Designing a minibinder against ribosomal protein uL13

The starting design was a 69-residue minibinder that laid two helices against large ribosomal subunit protein uL13 from Clostridium novyi. All structures and binding effects described here were computed, not measured.

Target sequence: MKSYLAKENEVQRKWYVIDVEGKPLGRAASQVATILRGKNKPTYTPNVDTGDYVIILNAEKVALTGKKLDQKMLRHHSLYPGGLKEISYKKALESKPEFVFQEAVRRMLPQGPLGRKMLKKLKVYRGSEHNQEAQKPEVLELRY

Starting design: DEEEERELELILFEMEVILRVLEYMIEEMERDGDYSEAEYEELKEEYREVMEMYREVMEILEAVRAARQ

Helix 1 supplied most of the interface. Its F13 rested on target G26, A104, R107 and M108, while its V17, V21 and Y24 followed the target surface from A104 to A92. Binder E14 hydrogen-bonded to target T65, and binder E7, E16 and E28 formed salt bridges with target K72, R107 and K96, respectively. Helix 2 ran from target K91 toward M73 and H76. Each variant was built on the running best, initially this design.

Variant 1. E16Q and L43I were assessed together, and the predicted verdict was neutral. Binder residue 16 lost its salt bridge and only grazed target R107, while isoleucine at 43 leaned on target K91 as leucine had. The bridge appeared dispensable, but neither mutation was kept.

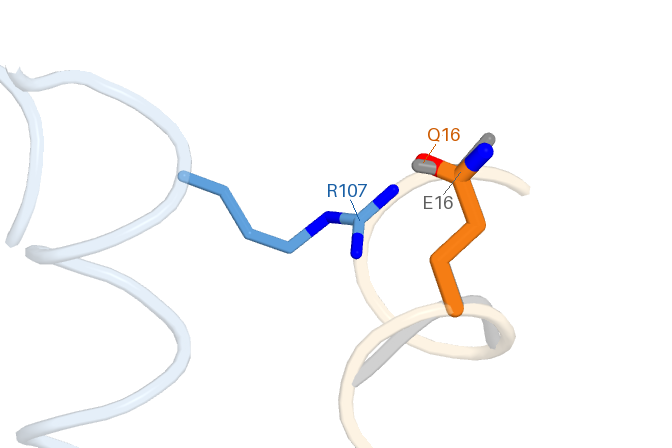
E16Q beside target R107, with the old side chain in gray, the new one in orange and the target in blue. The close-ups each come from a single predicted structure, whose polar contacts are dashed; the description keeps to bonds found in a majority of the models.

Variant 2. F13L with V17S was flagged as probably binding far more loosely than the running best. Binder F13 had covered the patch around target G26 and M108, and binder V17 had touched target V100, E103 and A104. The variant could not be placed reliably. Shrinking neighboring hydrophobic side chains plausibly removed needed packing, though their effects could not be separated.

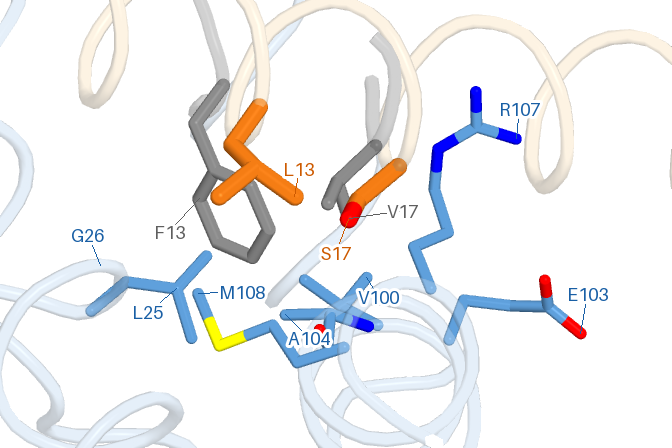
F13L and V17S with target G26, V100, E103, A104, R107 and M108.

Variant 3. According to the prediction, the I60M variant bound no differently from the running best. The flexible methionine, late in helix 2, kept the contact with target H76 and also reached target M73. That extra contact brought no evident benefit, and isoleucine stayed.

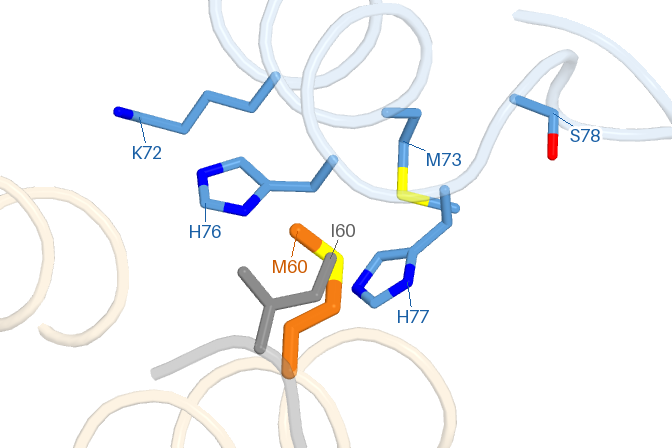
I60M near target K72, M73 and H76.

Variant 4. The computed binding outcome for E16S, compared with the running best, was a wash. A backbone hydrogen bond to target R107 replaced the salt bridge, again suggesting that the charge pair was worth little, as is common where water competes for both partners. Serine was not adopted.

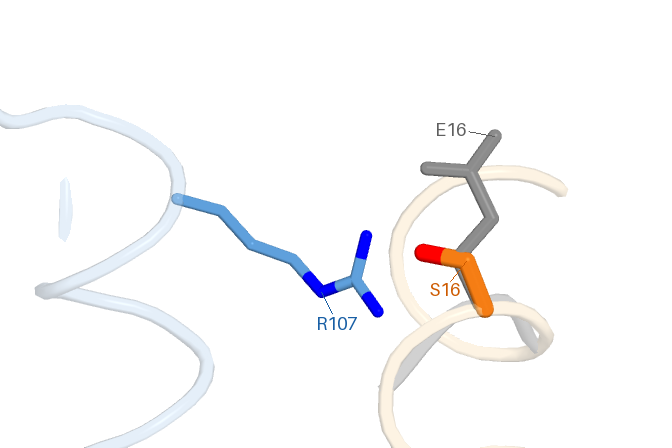
E16S beside target R107.

Variant 5. E16K with R20M was predicted to leave the binder far less able to bind. Binder E16 had paired with target R107, and binder R20 had lain against target F99 and E103; no dependable arrangement emerged afterward. Lysine may have repelled the target arginine, or removing the binder arginine may have cost attraction to target E103.

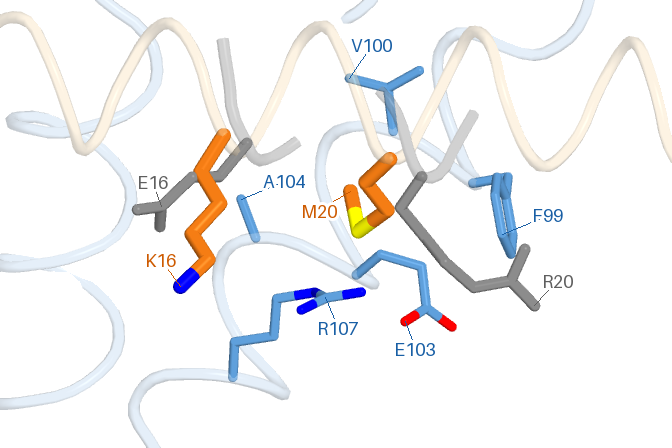
E16K and R20M with target F99, E103 and R107.

Variant 6. Under E14R and E16Y, the interface was expected to become much weaker. Binder E14 had touched target L64 and hydrogen-bonded to both the backbone and side chain of target T65, while binder E16 had bridged to target R107. The new contacts were uncertain. Arginine cannot accept hydrogen bonds as glutamate does, but the bulky tyrosine could also have been responsible.

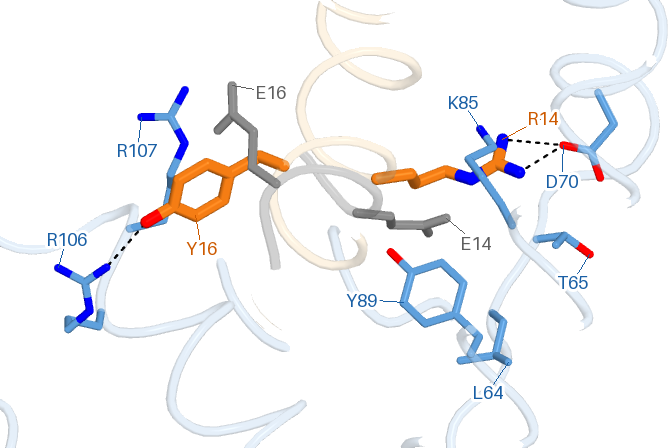
E14R and E16Y with target L64, T65, K85 and R107.

Variant 7. For E39D, the predicted verdict was a gain. Neither acid at this helix 2 position held a steady target contact. Elsewhere, binder I18 gained packing on target A92 and V100, as did binder E42 on target K91, while binder R20 left target F99 and binder E46 lost its bridge to target K91. These shifts gave no clear explanation. E39D entered the running best.

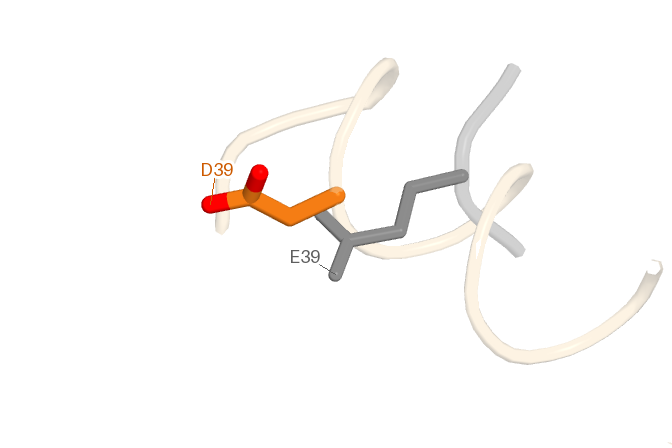
E39D, with no target residue close enough to be drawn.

Variant 8. Y24H was flagged as probably binding more loosely than the running best. Both rings sat against target K96 and F99, but the smaller, more polar histidine may have covered them less well. Binder I18, E42 and M53 also lost packing, although binder E46 and E56 gained polar contacts. Tyrosine stayed.

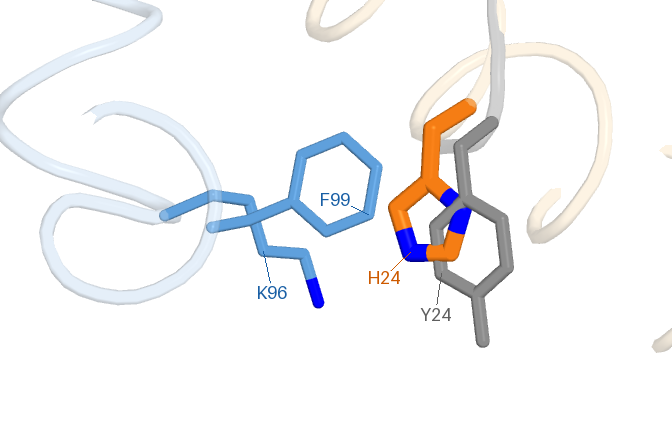
Y24H against target K96 and F99.

Variant 9. According to the prediction, V21T with M53Y bound better than the running best. Threonine, close to valine in size, kept the helix 1 contacts with target A92, F99 and V100 and added target K96. On helix 2, tyrosine retained target I87, gave up target L69 and hydrogen-bonded to the backbone of target K85. Either mutation might have supplied the gain, and both were carried forward.

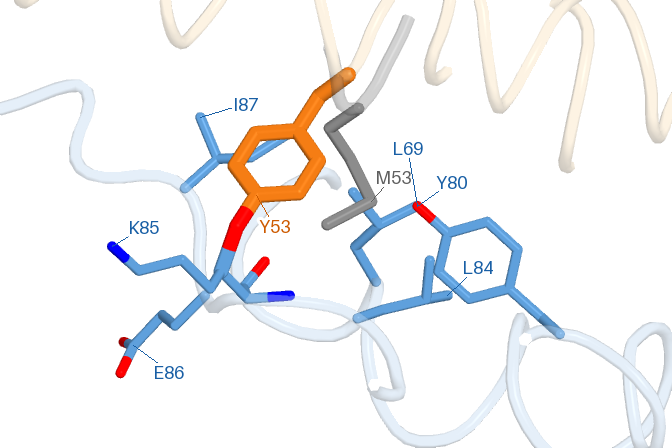
M53Y among target L69, Y80, K85 and I87.

Variant 10. Against the running best, the modelled outcome for L10T with E14T was a wash. Binder residue 10 lost its faint contact with target G26 and T65. Binder residue 14 exchanged hydrogen bonds to target T65 and G66 for one to the backbone of target L64, suggesting that a small polar residue could also serve this loop. Neither mutation was kept.

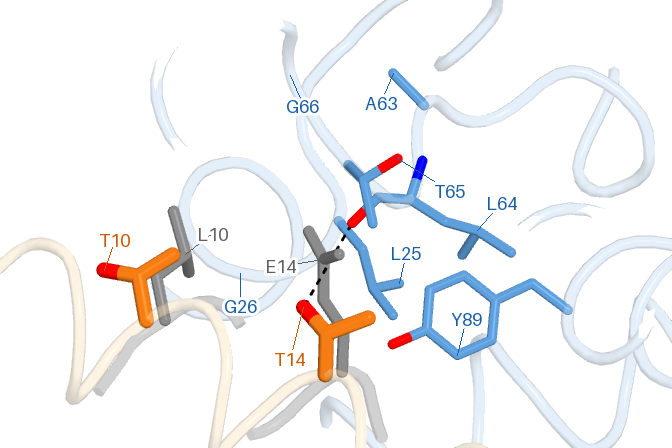
L10T and E14T near target G26, L64, T65 and G66.

Variant 11. E4R was predicted to leave the binder just as able to bind. Near the start of helix 1, a hydrogen bond to target H76 gave way to packing on target M73. This edge of the interface seemed to tolerate either charge, and glutamate remained.

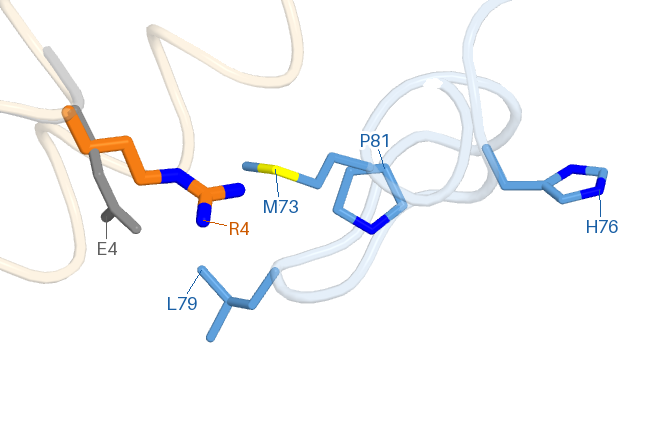
E4R near target M73 and H76.

Variant 12. Under E56M, the interface was expected to become neither stronger nor weaker. This helix 2 residue traded a hydrogen bond to target Y80 for packing on target P81, while binder L43 and I60 lost contact with target K91 and M73, respectively. The changes may have cancelled out, and the running best stood.

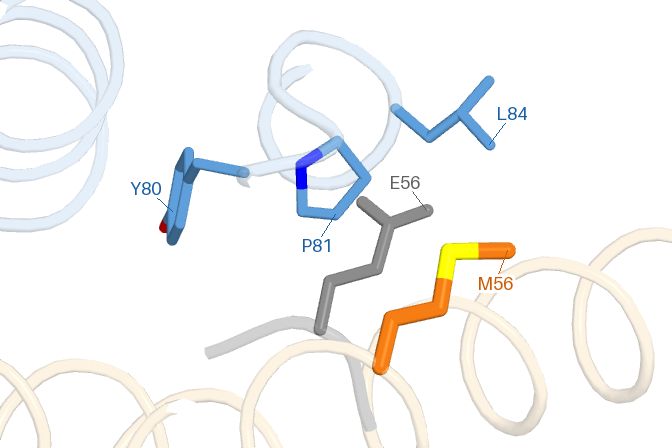
E56M with target Y80, P81 and L84.

Variant 13. For T21I, the predicted verdict was a large loss. Threonine had nestled among target A92, K96, F99 and V100, whereas the isoleucine variant could not be positioned with confidence. Since valine had also fitted, the likely problem was the extra carbon in a tight space rather than the missing hydroxyl.

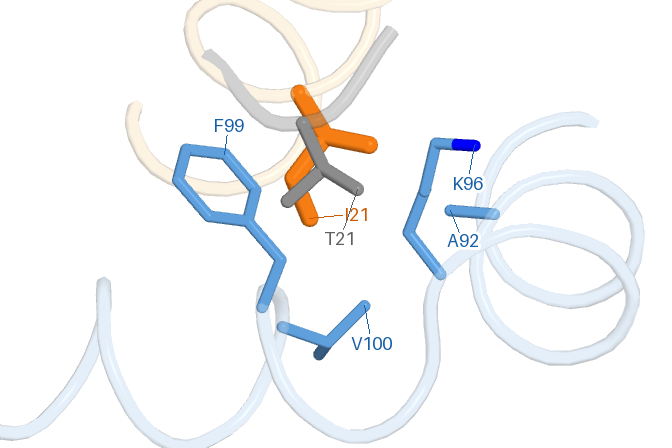
T21I among target A92, K96, F99 and V100.

Variant 14. E7D with F13L was flagged as a probably looser binder than the running best. The shorter acid lost the salt bridge to target K72 and merely brushed target M73. Leucine kept target M108 but no longer reached target G26, A104 or R107. Lost reach at either position could have explained the result.

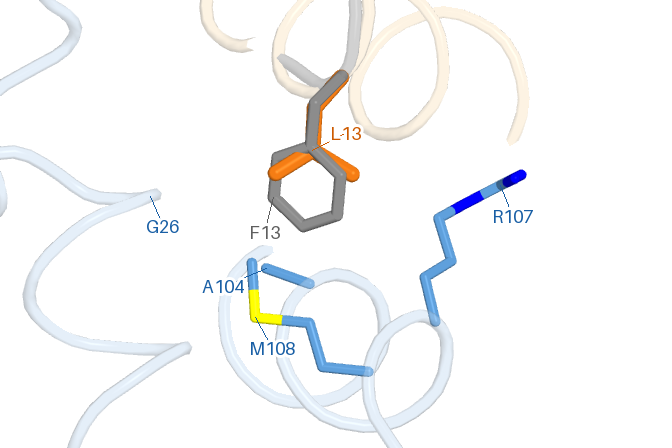
F13L with target G26, A104, R107 and M108.

Variant 15. According to the prediction, the F13T variant bound far worse than the running best. Threonine gave up the ring's packing and only skimmed target R107, and new packing by binder E16 on that arginine did not compensate. This single mutation suggested that the patch needed a large nonpolar side chain.

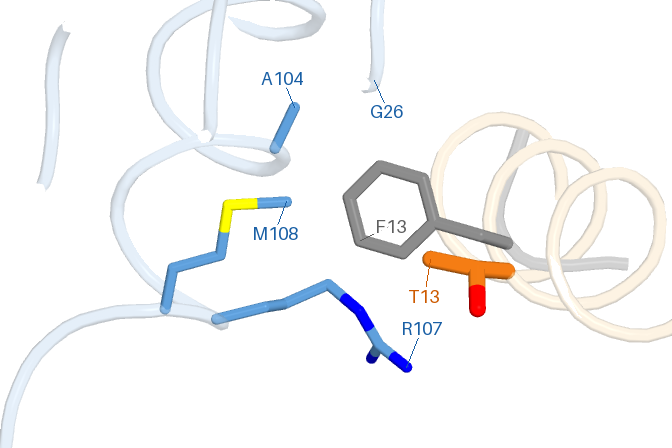
F13T with target G26, A104, R107 and M108.

Variant 16. The computed outcome for F13I, relative to the running best, was a large loss. Of the ring's partners, isoleucine retained only target M108. Binder E7, E16 and Y53 gained contacts, while binder E14 lost its hydrogen bond to target G66. Hydrophobicity alone seemed insufficient at position 13, where the reach and flat face of phenylalanine probably mattered.

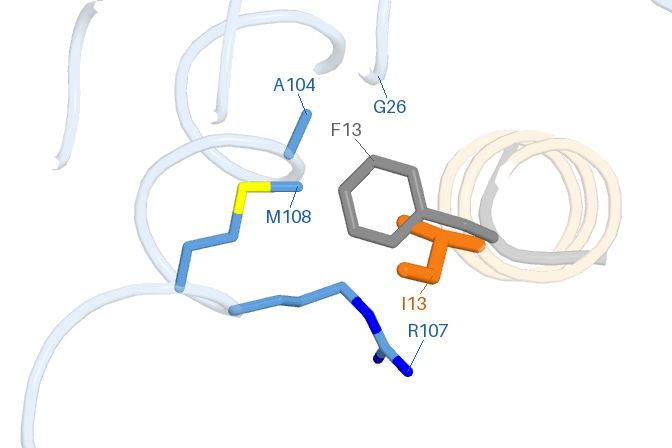
F13I with target G26, A104, R107 and M108.

Variant 17. E46D was predicted to leave the binder just as able to bind. Packing on target K91 was replaced by salt bridges to target K85 and K91, and binder M25 slipped away from the latter. The cost of stripping water from the charges may have offset their attraction. Aspartate was not retained.

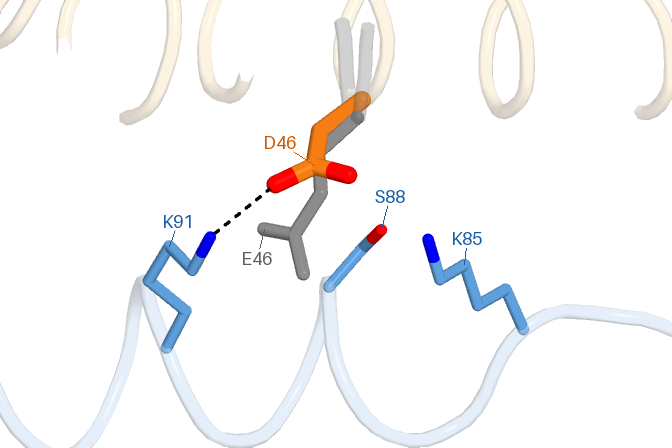
E46D with target K85, S88 and K91.

Variant 18. Under I18W, the interface was expected to become much weaker. This central helix 1 residue kept target Y89 but lost target A92. Binder M25 also parted from target K91 and S95, and binder E14 from target G66, suggesting that the bulky indole had pushed the helix out of place.

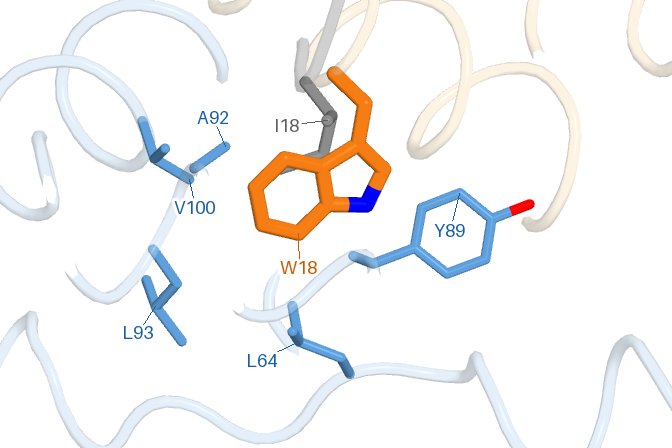
I18W among target L64, Y89, A92 and V100.

Variant 19. For E46L, the predicted verdict was a gain. Leucine kept the packing on target K91 and added target S88, perhaps suiting the hydrocarbon stem of the lysine better than either acid had. Binder E7 and I11 gained packing and binder E14 bridged to target K85, although binder E14, I18 and M25 also shed contacts. E46L was kept.

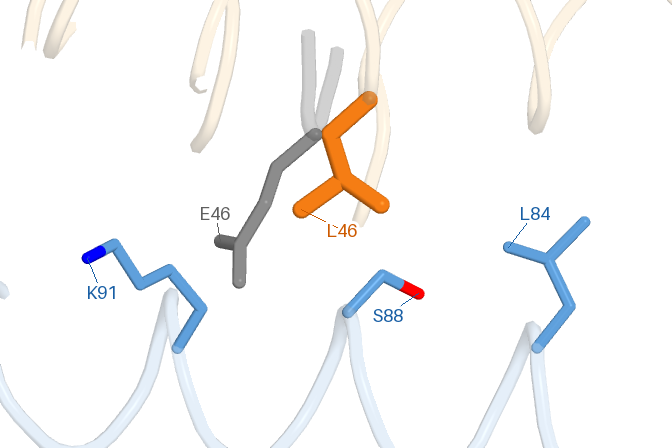
E46L with target L84, S88 and K91.

The best design overall carried V21T, E39D, E46L and M53Y, and was predicted to bind far better than the start.

Final design: DEEEERELELILFEMEVILRTLEYMIEEMERDGDYSEADYEELKELYREVMEYYREVMEILEAVRAARQ

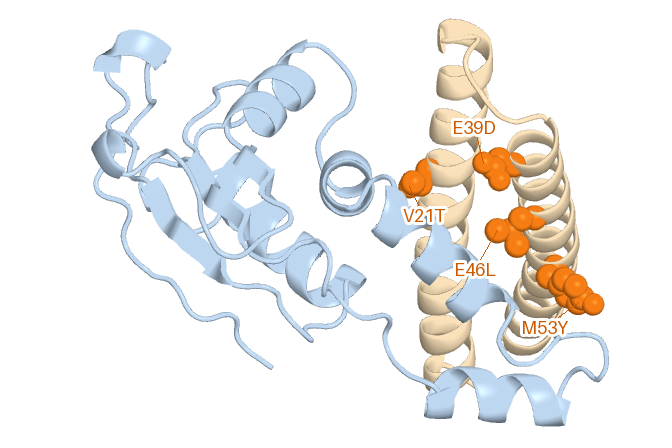
The whole final complex, with the target in pale blue, the binder in pale orange and side chains that differ from the start as orange spheres.

The predictions favored a closely fitted helix 1: phenylalanine at 13 over target G26, A104, R107 and M108, isoleucine at 18 against target Y89, a residue the size of threonine or valine at 21, and tyrosine at 24 on target K96 and F99. They were also consistent with keeping binder V17, R20 and a hydrogen-bonding glutamate or threonine at 14, although these positions were changed only in pairs. On helix 2 they favored leucine at 46, aspartate at 39 for unclear reasons and, together with threonine at 21, tyrosine at 53, which finally lay on target L79, Y80, P81 and L84. They argued against smaller side chains at 13 and 24, extra bulk at 18 and 21, and the paired mutations that put a positive charge at 14 or 16.